Interviewer: The target is the minichromosome maintenance protein MCM C-terminal domain-containing protein from Thermoprotei.

Target sequence: MEEAVELARSELENFLATRVSRRYRLVLKLLAQGVREWGRLKRALEDAEGRELSDRVLHEILHQLRNHSIVDEENNFTDPVVRRAALRL

Starting nanobody, numbered sequentially: EVQLAESGGGLVEPGGSLRLSCAASGRTSSIIIMGWGRQAPGKQRELVATILADGITDYVDSVKGRFTISRDNAKNTVYLQMNSLKPEDTAVYYCNAKVLRYYGPDPSSWGQGTQVTVSS

Predicted complex (target, then binder):
Amino acid sequence: MEEAVELARSELENFLATRVSRRYRLVLKLLAQGVREWGRLKRALEDAEGRELSDRVLHEILHQLRNHSIVDEENNFTDPVVRRAALRL
Amino acid sequence: EVQLAESGGGLVEPGGSLRLSCAASGRTSSIIIMGWGRQAPGKQRELVATILADGITDYVDSVKGRFTISRDNAKNTVYLQMNSLKPEDTAVYYCNAKVLRYYGPDPSSWGQGTQVTVSS
């Protein structure tokens, strides 16, 4: 179990390493903590960054997470082991 | 920036109950975990209960079954119901909020504390 969670965390870090924006990391952390609704996600990201963000920014991030099968269309993690790994980010 | 205001502490006999409240204000949308810690005289502060945005809770063993954490997201308020209090629960109780940060580890904000004294 612990080894699987650490492998998943390493794979999340590999995914993140190919992204310039730290916003992917923040969104993953929010989703892992149970913040999944669009308005809450956008507001939390803006508060953490200290500026307003366009809808396009969050849309692209969620699009990429879905394309990589990290989350589903309802923004739930597709794999509970990956969610546990995201809690460690 | 997040501000936390605790209330509800006091003096109570062993076996009694108290309910602590903590209201968060400021940039509260970046709060991801809320909780309660306590610091007894001569000891380090310890977290005793936490609650996630989706309501999942966690407790240290010494308070399980006696303390209940809850939150009202509409009011940005967290509560700690403390039942069956023991002299060992005597401490300053601090509200805690873990705040999402763009860079580095997510820092905690702490309130000023409210004294709970359990004594005959």

Designer: Every structure and every effect on binding here is a computer prediction, not a measurement.

Interviewer: Trial 1 is I32V, in the binder's CDR1. What does Ile32 touch?

Designer: That is unknown, since the starting design has no reliable pose. Predicted affinity falls with valine. The pose remains uncertain, so contacts cannot explain the drop.

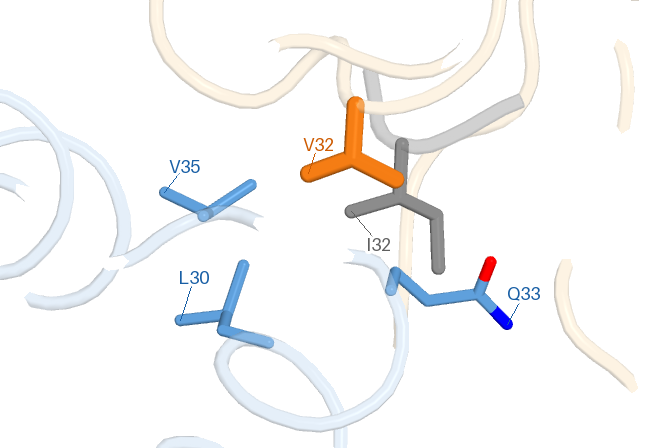
I32V near target Leu30, Gln33 and Val35, with the old side chain gray, the new one orange and target residues blue. Dashes in these pictures mark polar contacts in a single prediction; the text follows the consensus of the predictions, so the two can differ.

Interviewer: Trial 2 makes D106Y in CDR3. What happens?

Designer: Asp106 has no dependable contacts either, and predicted affinity falls. Trading its charge for an aromatic ring leaves the nanobody unplaced, with no structural explanation. We keep the starting design.

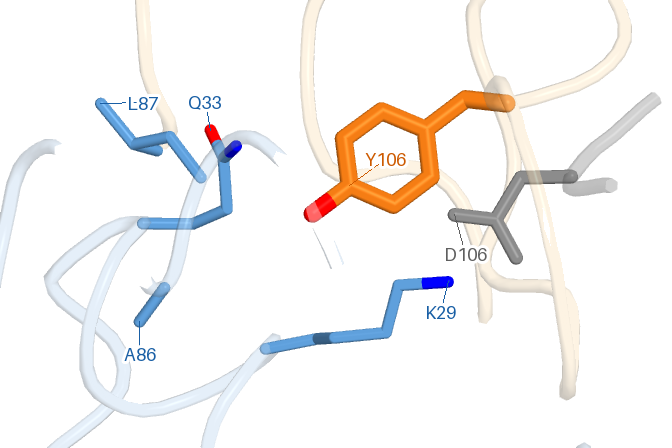
D106Y with target Lys29, Gln33, Ala86 and Leu87.

Interviewer: And A53F, in CDR2, for trial 3?

Designer: Ala53 has no known partners. Predicted affinity rises sharply, and a confident pose appears. Phe53 lies against the target's Gly34, Val35 and Arg40 and makes a backbone-to-backbone hydrogen bond with its Gln33. A broad, flat ring probably suits this patch, covering the exposed glycine while reaching the valine and arginine. This becomes the working design.

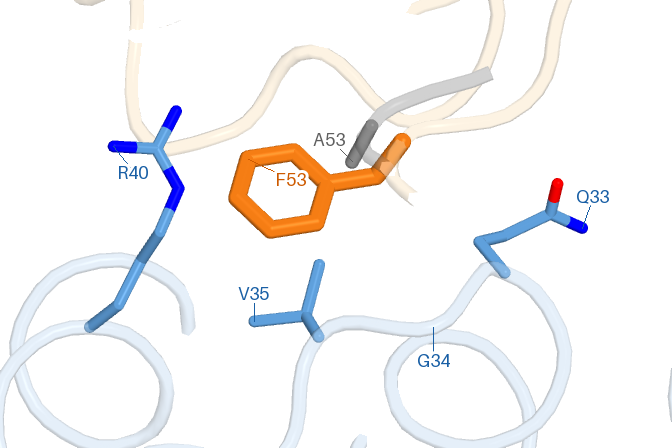
A53F with target Gln33, Gly34, Val35 and Arg40.

Interviewer: Trial 4 puts leucine at that same patch, F53L. How does it compare?

Designer: Predicted affinity falls steeply, and the pose becomes unreliable again. Leucine is hydrophobic too, so the ring's size and shape seem to matter. Phe53 stays.

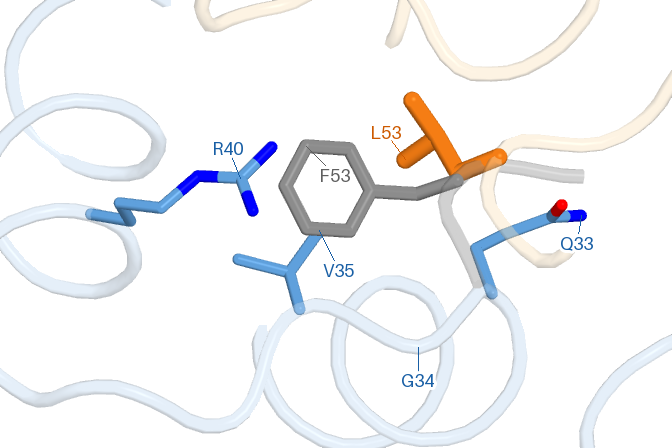
F53L with target Gln33, Gly34, Val35 and Arg40.

Interviewer: What about trial 5, I32L?

Designer: The binder's Ile32 now rests on the target's Gln33. With leucine, predicted affinity rises. Leu32 packs on the same glutamine, and the binder's Phe53 starts to do so while its Ile33 stops. Leucine branches farther from the backbone than isoleucine or valine and may fit better, though the contacts don't establish that. The mutation is kept.

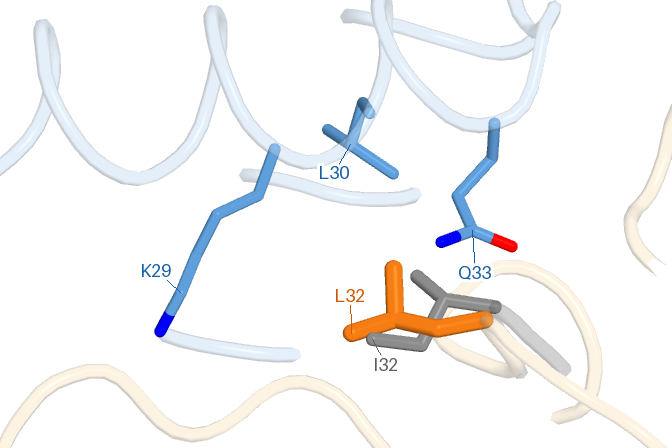
I32L with target Lys29, Leu30 and Gln33.

Interviewer: Trial 6 changes its neighbour, I33T. What is there beforehand?

Designer: The binder's Ile33 only grazes the target's Gln33. The mutation brings a rise in predicted affinity. Thr33 hydrogen-bonds to that glutamine through both side chain and backbone, so a small hydroxyl group likely suits the amide better than hydrocarbon does. The binder's Leu52 also gains packing on Gln33, its Phe53 a backbone hydrogen bond to it, and its Asp106 packing on target Lys29. Thr33 joins the working design.

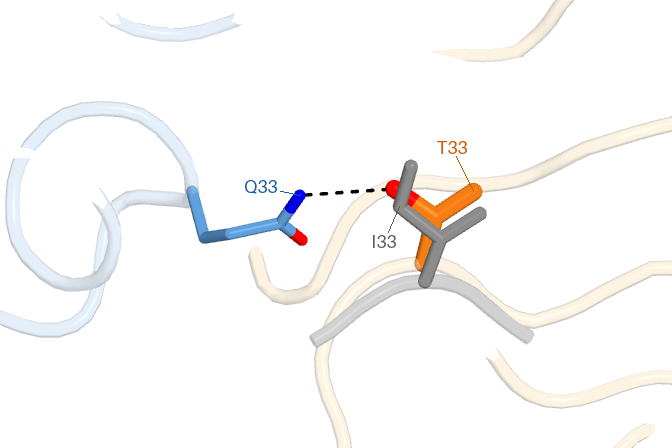
I33T with target Gln33.

Interviewer: Trial 7 is Y103F, in CDR3. What does it do?

Designer: The binder's Tyr103 leans on the target's Arg22. Predicted affinity is essentially unchanged. Phenylalanine makes the same contact, suggesting the hydroxyl adds little. We retain tyrosine.

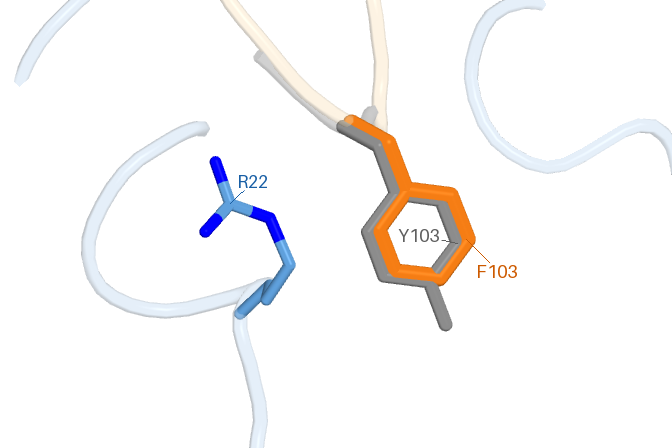
Y103F with target Arg22.

Interviewer: Trial 8 combines S29Y, I56T and S108N. Where do they sit?

Designer: The binder's Ser29 contacts target Arg43, Ile56 brushes target Arg83, and Ser108 has no consistent partner. Predicted affinity rises. Tyr29 spreads across the target's Arg40, Arg43 and Asp47 and hydrogen-bonds to Arg43, while the binder's Ser30 gains two hydrogen bonds to Asp47. Thr56 and Asn108 remain peripheral. Tyrosine is a plausible contributor, since rings stack well on arginines, but its effect is not isolated. All three carry forward.

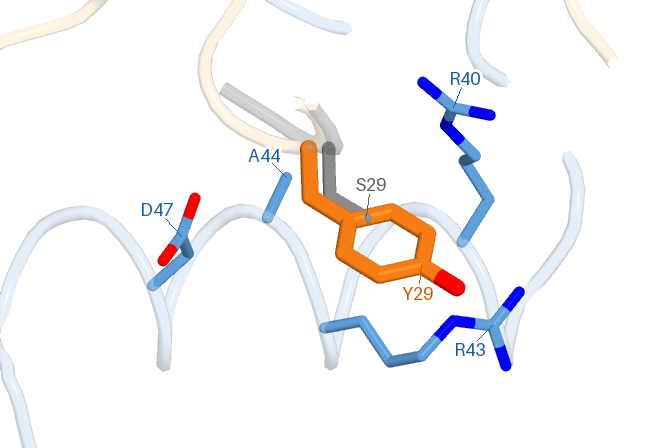
S29Y with target Arg40, Arg43, Ala44 and Asp47.

Interviewer: Trial 9 restores the binder's original alanine, F53A. With what result?

Designer: Phe53 at this point touches the target's Gln33, Gly34, Val35 and Arg40. Without it, predicted affinity falls a long way. Ala53 holds only the Gln33 contacts, and the binder's Tyr29 loses Arg40. The ring apparently both covers its own patch and supports Tyr29, so it stays.

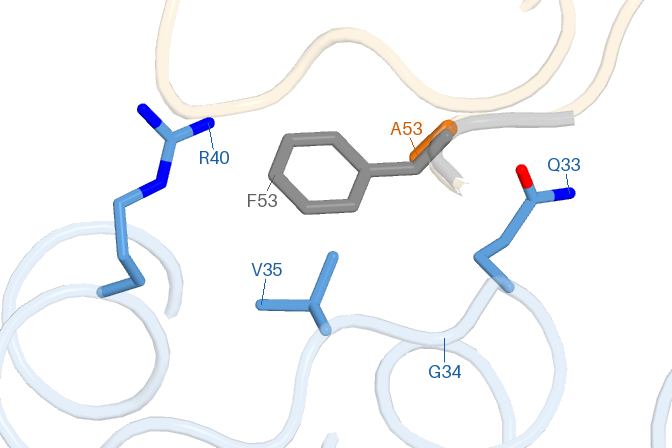
F53A with target Gln33, Gly34, Val35 and Arg40.

Interviewer: How does trial 10, D54Y, fare?

Designer: The binder's Asp54 forms a salt bridge with target Arg83, packs on Gln33 and shares a backbone hydrogen bond with it. There is a large fall in predicted affinity. Tyr54 keeps the backbone bond and reaches the target's Gly34 and Arg36, hydrogen-bonding to the latter, but the salt bridge is gone. The binder's Arg27 and Ser30 also lose bonds to target Asp47, and Thr33 loses one to Gln33. The new contacts probably cannot replace that polar network, and we keep Asp54.

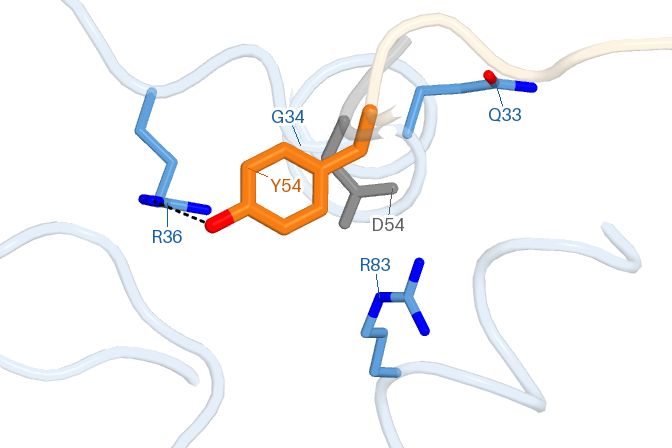
D54Y with target Gln33, Gly34, Arg36 and Arg83.

Interviewer: Trial 11 brings together L32T, F53L and D106Q. What do they replace?

Designer: The binder's Leu32 sits on target Gln33, Phe53 covers its usual patch, and Asp106 has a salt bridge to target Lys29. Predicted affinity falls heavily, and no trustworthy pose remains. F53L alone had that effect earlier and may be enough here, leaving the other two mutations unjudged. None is kept.

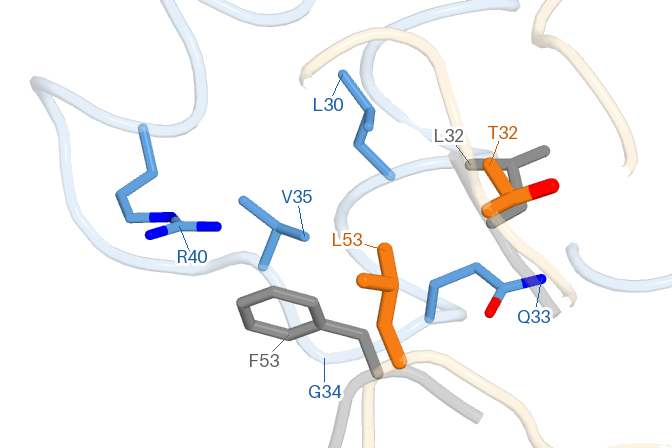
F53L and L32T with target Leu30, Gln33, Gly34, Val35 and Arg40.

Interviewer: And L52F in trial 12?

Designer: The binder's Leu52 packs against the target's Gln33 and Leu87. Phenylalanine makes predicted affinity fall. It touches the same pair, but the binder's Ser30 loses both hydrogen bonds to target Asp47, and Thr33 its backbone bond to Gln33. The extra bulk may nudge CDR1 out of position. Leucine stays.

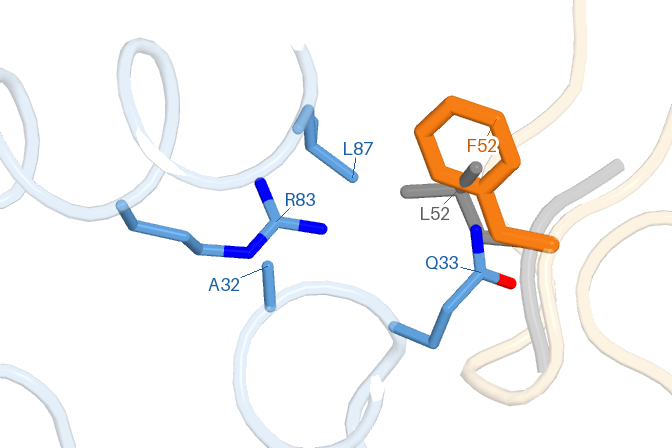
L52F with target Ala32, Gln33, Arg83 and Leu87.

Interviewer: Trial 13 is F53P, Y103K and D106N. What happens to those contacts?

Designer: Beforehand, the binder's Phe53 spans target Gln33 to Val35 and Arg40, Tyr103 touches Arg22, and Asp106 pairs with Lys29. Predicted affinity falls markedly. The pose shifts, leaving Pro53 on Val35 alone, Lys103 beside the target's like-charged Arg25, and Asn106 with a hydrogen bond in place of the salt bridge. The binder's Tyr102 and Gly104 find new contacts, but the set is dropped. Lost packing and poorer charge matching could both contribute.

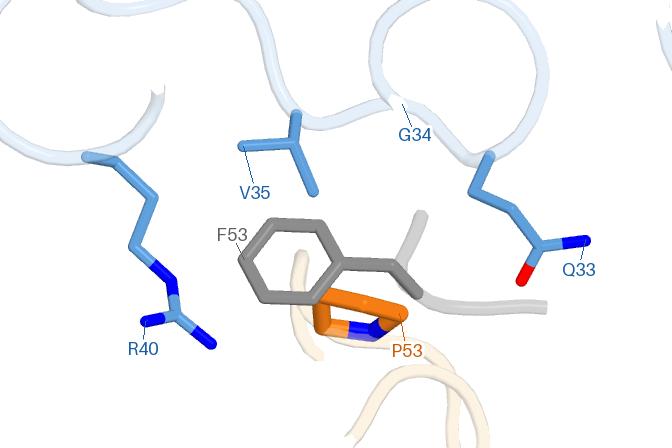
F53P with target Gln33, Gly34, Val35 and Arg40.

Interviewer: What of Y29Q, S30H and D54H, in trial 14?

Designer: The binder's Tyr29 lies across target Arg40, Arg43 and Asp47, Ser30 bonds to Asp47, and Asp54 engages Gln33 and Arg83. A steep fall in predicted affinity follows. The nanobody can no longer be placed with confidence, perhaps because two contact areas are disturbed at once. No single mutation can be blamed, and the working design stands.

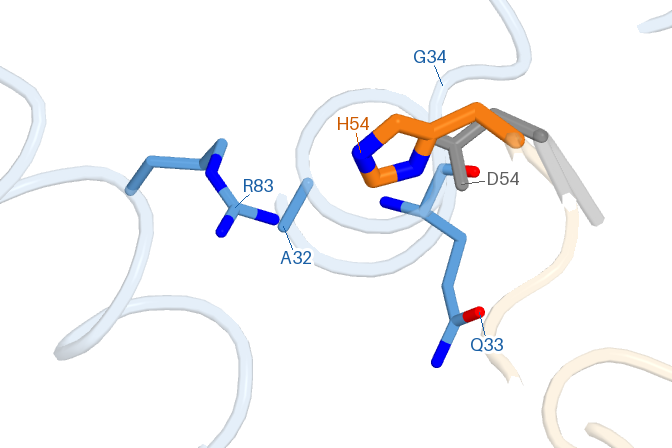
D54H with target Ala32, Gln33, Gly34 and Arg83.

Interviewer: Trial 15 makes R27F, Y29R and D54N. What does Arg27 do?

Designer: It ties the binder to target Asp47 through a salt bridge, packing and a hydrogen bond to that residue's backbone. Tyr29 and Asp54 are as before. Predicted affinity falls sharply. Phe27 merely packs on Asp47. Arg29 takes over the salt bridge but sits near the target's positive Arg43, and the binder's Ser30 loses its Asp47 bonds. Asn54 keeps Gln33 without bridging to Arg83. Charge placement seems important, though these effects cannot be separated. We discard all three.

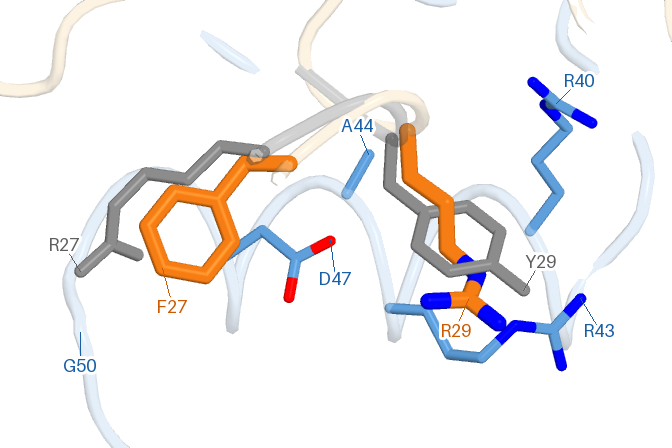
Y29R and R27F with target Arg40, Arg43, Ala44, Asp47 and Gly50.

Interviewer: Trial 16 takes F53P on its own. How does that go?

Designer: Phe53 starts with its four packing partners and its backbone bond to target Gln33. Predicted affinity again falls greatly. Proline touches only Gln33 and Val35, and the bond disappears, consistent with its lack of a backbone NH. The binder's Arg27 loses its salt bridge, and Tyr29 its Arg40 packing and Arg43 bond. Since alanine and leucine also fare poorly, the missing ring is the likely common cause. Phe53 remains.

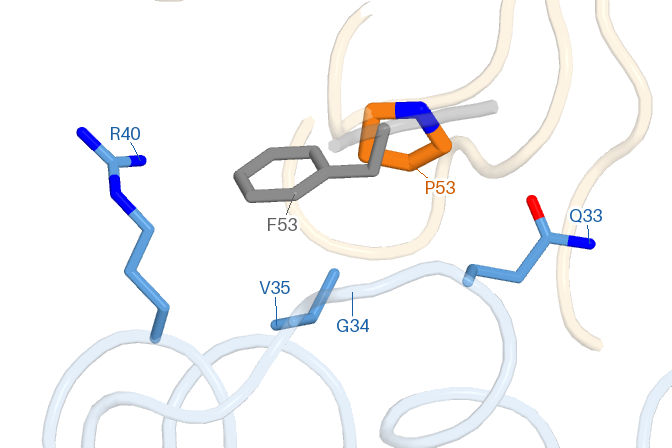
F53P with target Gln33, Gly34, Val35 and Arg40.

Interviewer: Trial 17 combines L52G, L100Y and Y103D. What do the originals touch?

Designer: The binder's Leu52 meets target Gln33 and Leu87, Leu100 nestles among Leu26, Lys29, Leu30 and Ala48, and Tyr103 rests on Arg22. Predicted affinity falls substantially. Gly52 and Asp103 hardly reach the target. Tyr100 moves toward Arg25 and bonds to the Arg22 backbone, giving up Leu30 and Ala48. The binder's Leu32 and Tyr102 find new partners, but Ser30 and Thr33 lose backbone bonds. Poorer packing at several sites probably adds up, and none of these is adopted.

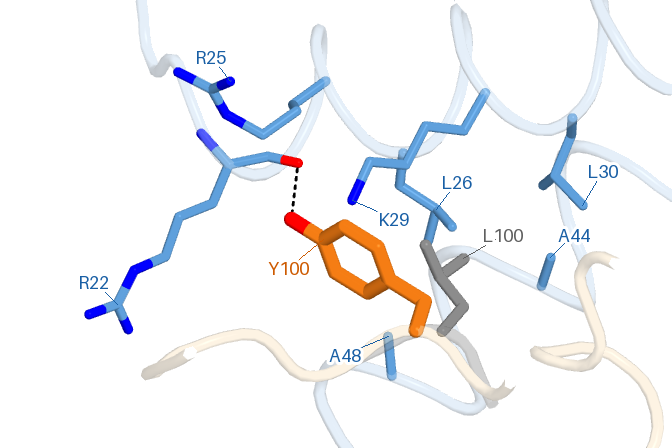
L100Y with target Arg22, Arg25, Leu26, Lys29, Leu30, Ala44 and Ala48.

Interviewer: And trial 18, with L32S, F53I and Y102K?

Designer: The binder's Leu32 and Phe53 hold their contacts around target Gln33, while Tyr102 packs on Arg22, Leu26 and Glu49 and bonds to Arg22 through its backbone. Predicted affinity falls far below the working design's. Ser32 still touches Gln33, but Ile53 misses Gly34 and Arg40, and Lys102 retains only the like-charged Arg22. The binder's Arg101 gains a backbone bond to target Lys29, while Arg27 and Tyr29 lose contacts. Removing two rings and adding repulsion may explain it, with each share unknown. The set is rejected.

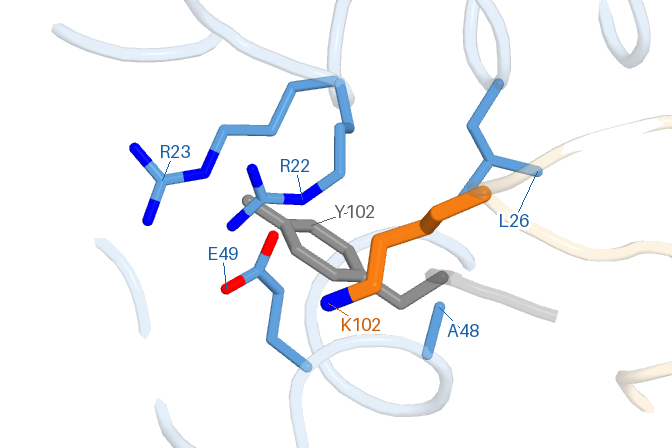
Y102K with target Arg22, Arg23, Leu26, Ala48 and Glu49.

Interviewer: Which design is best overall?

Designer: The one from trial 8, carrying S29Y, I32L, I33T, A53F, I56T and S108N. Its modelled interface is confident, and its predicted affinity is far above the start's.

Final sequence: EVQLAESGGGLVEPGGSLRLSCAASGRTYSILTMGWGRQAPGKQRELVATILFDGTTDYVDSVKGRFTISRDNAKNTVYLQMNSLKPEDTAVYYCNAKVLRYYGPDPNSWGQGTQVTVSS

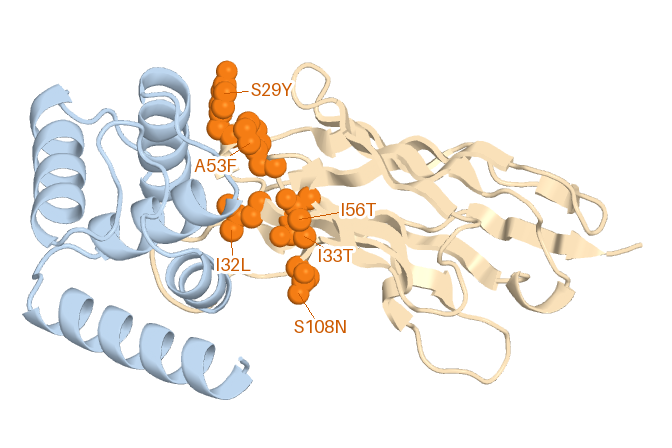
The final complex, with the target pale blue, the binder pale orange and side chains that differ from the start as orange spheres.

Interviewer: What does this target want from a binder?

Designer: The predictions most clearly favor phenylalanine at binder position 53, over the target's Gly34, Val35 and Arg40. Around target Gln33, they favor leucine at 32 and 52 and hydrogen-bonding threonine at 33, with aspartate at 54 to pair with Arg83.

Other preferences rest mainly on modelled contacts and combined mutations. The binder's Arg27, Tyr29 and Ser30 gather around target Asp47, with the tyrosine also covering two arginines. In CDR3, Leu100 fills a largely hydrophobic patch, rings at 102 and 103 meet target Arg22, and Asp106 complements target Lys29.

The predictions argue against losing the ring at 53 or adding one at 52 or 54. More tentatively, they discourage removing the salt bridges or placing positive side chains beside the target's Arg22, Arg25 and Arg43.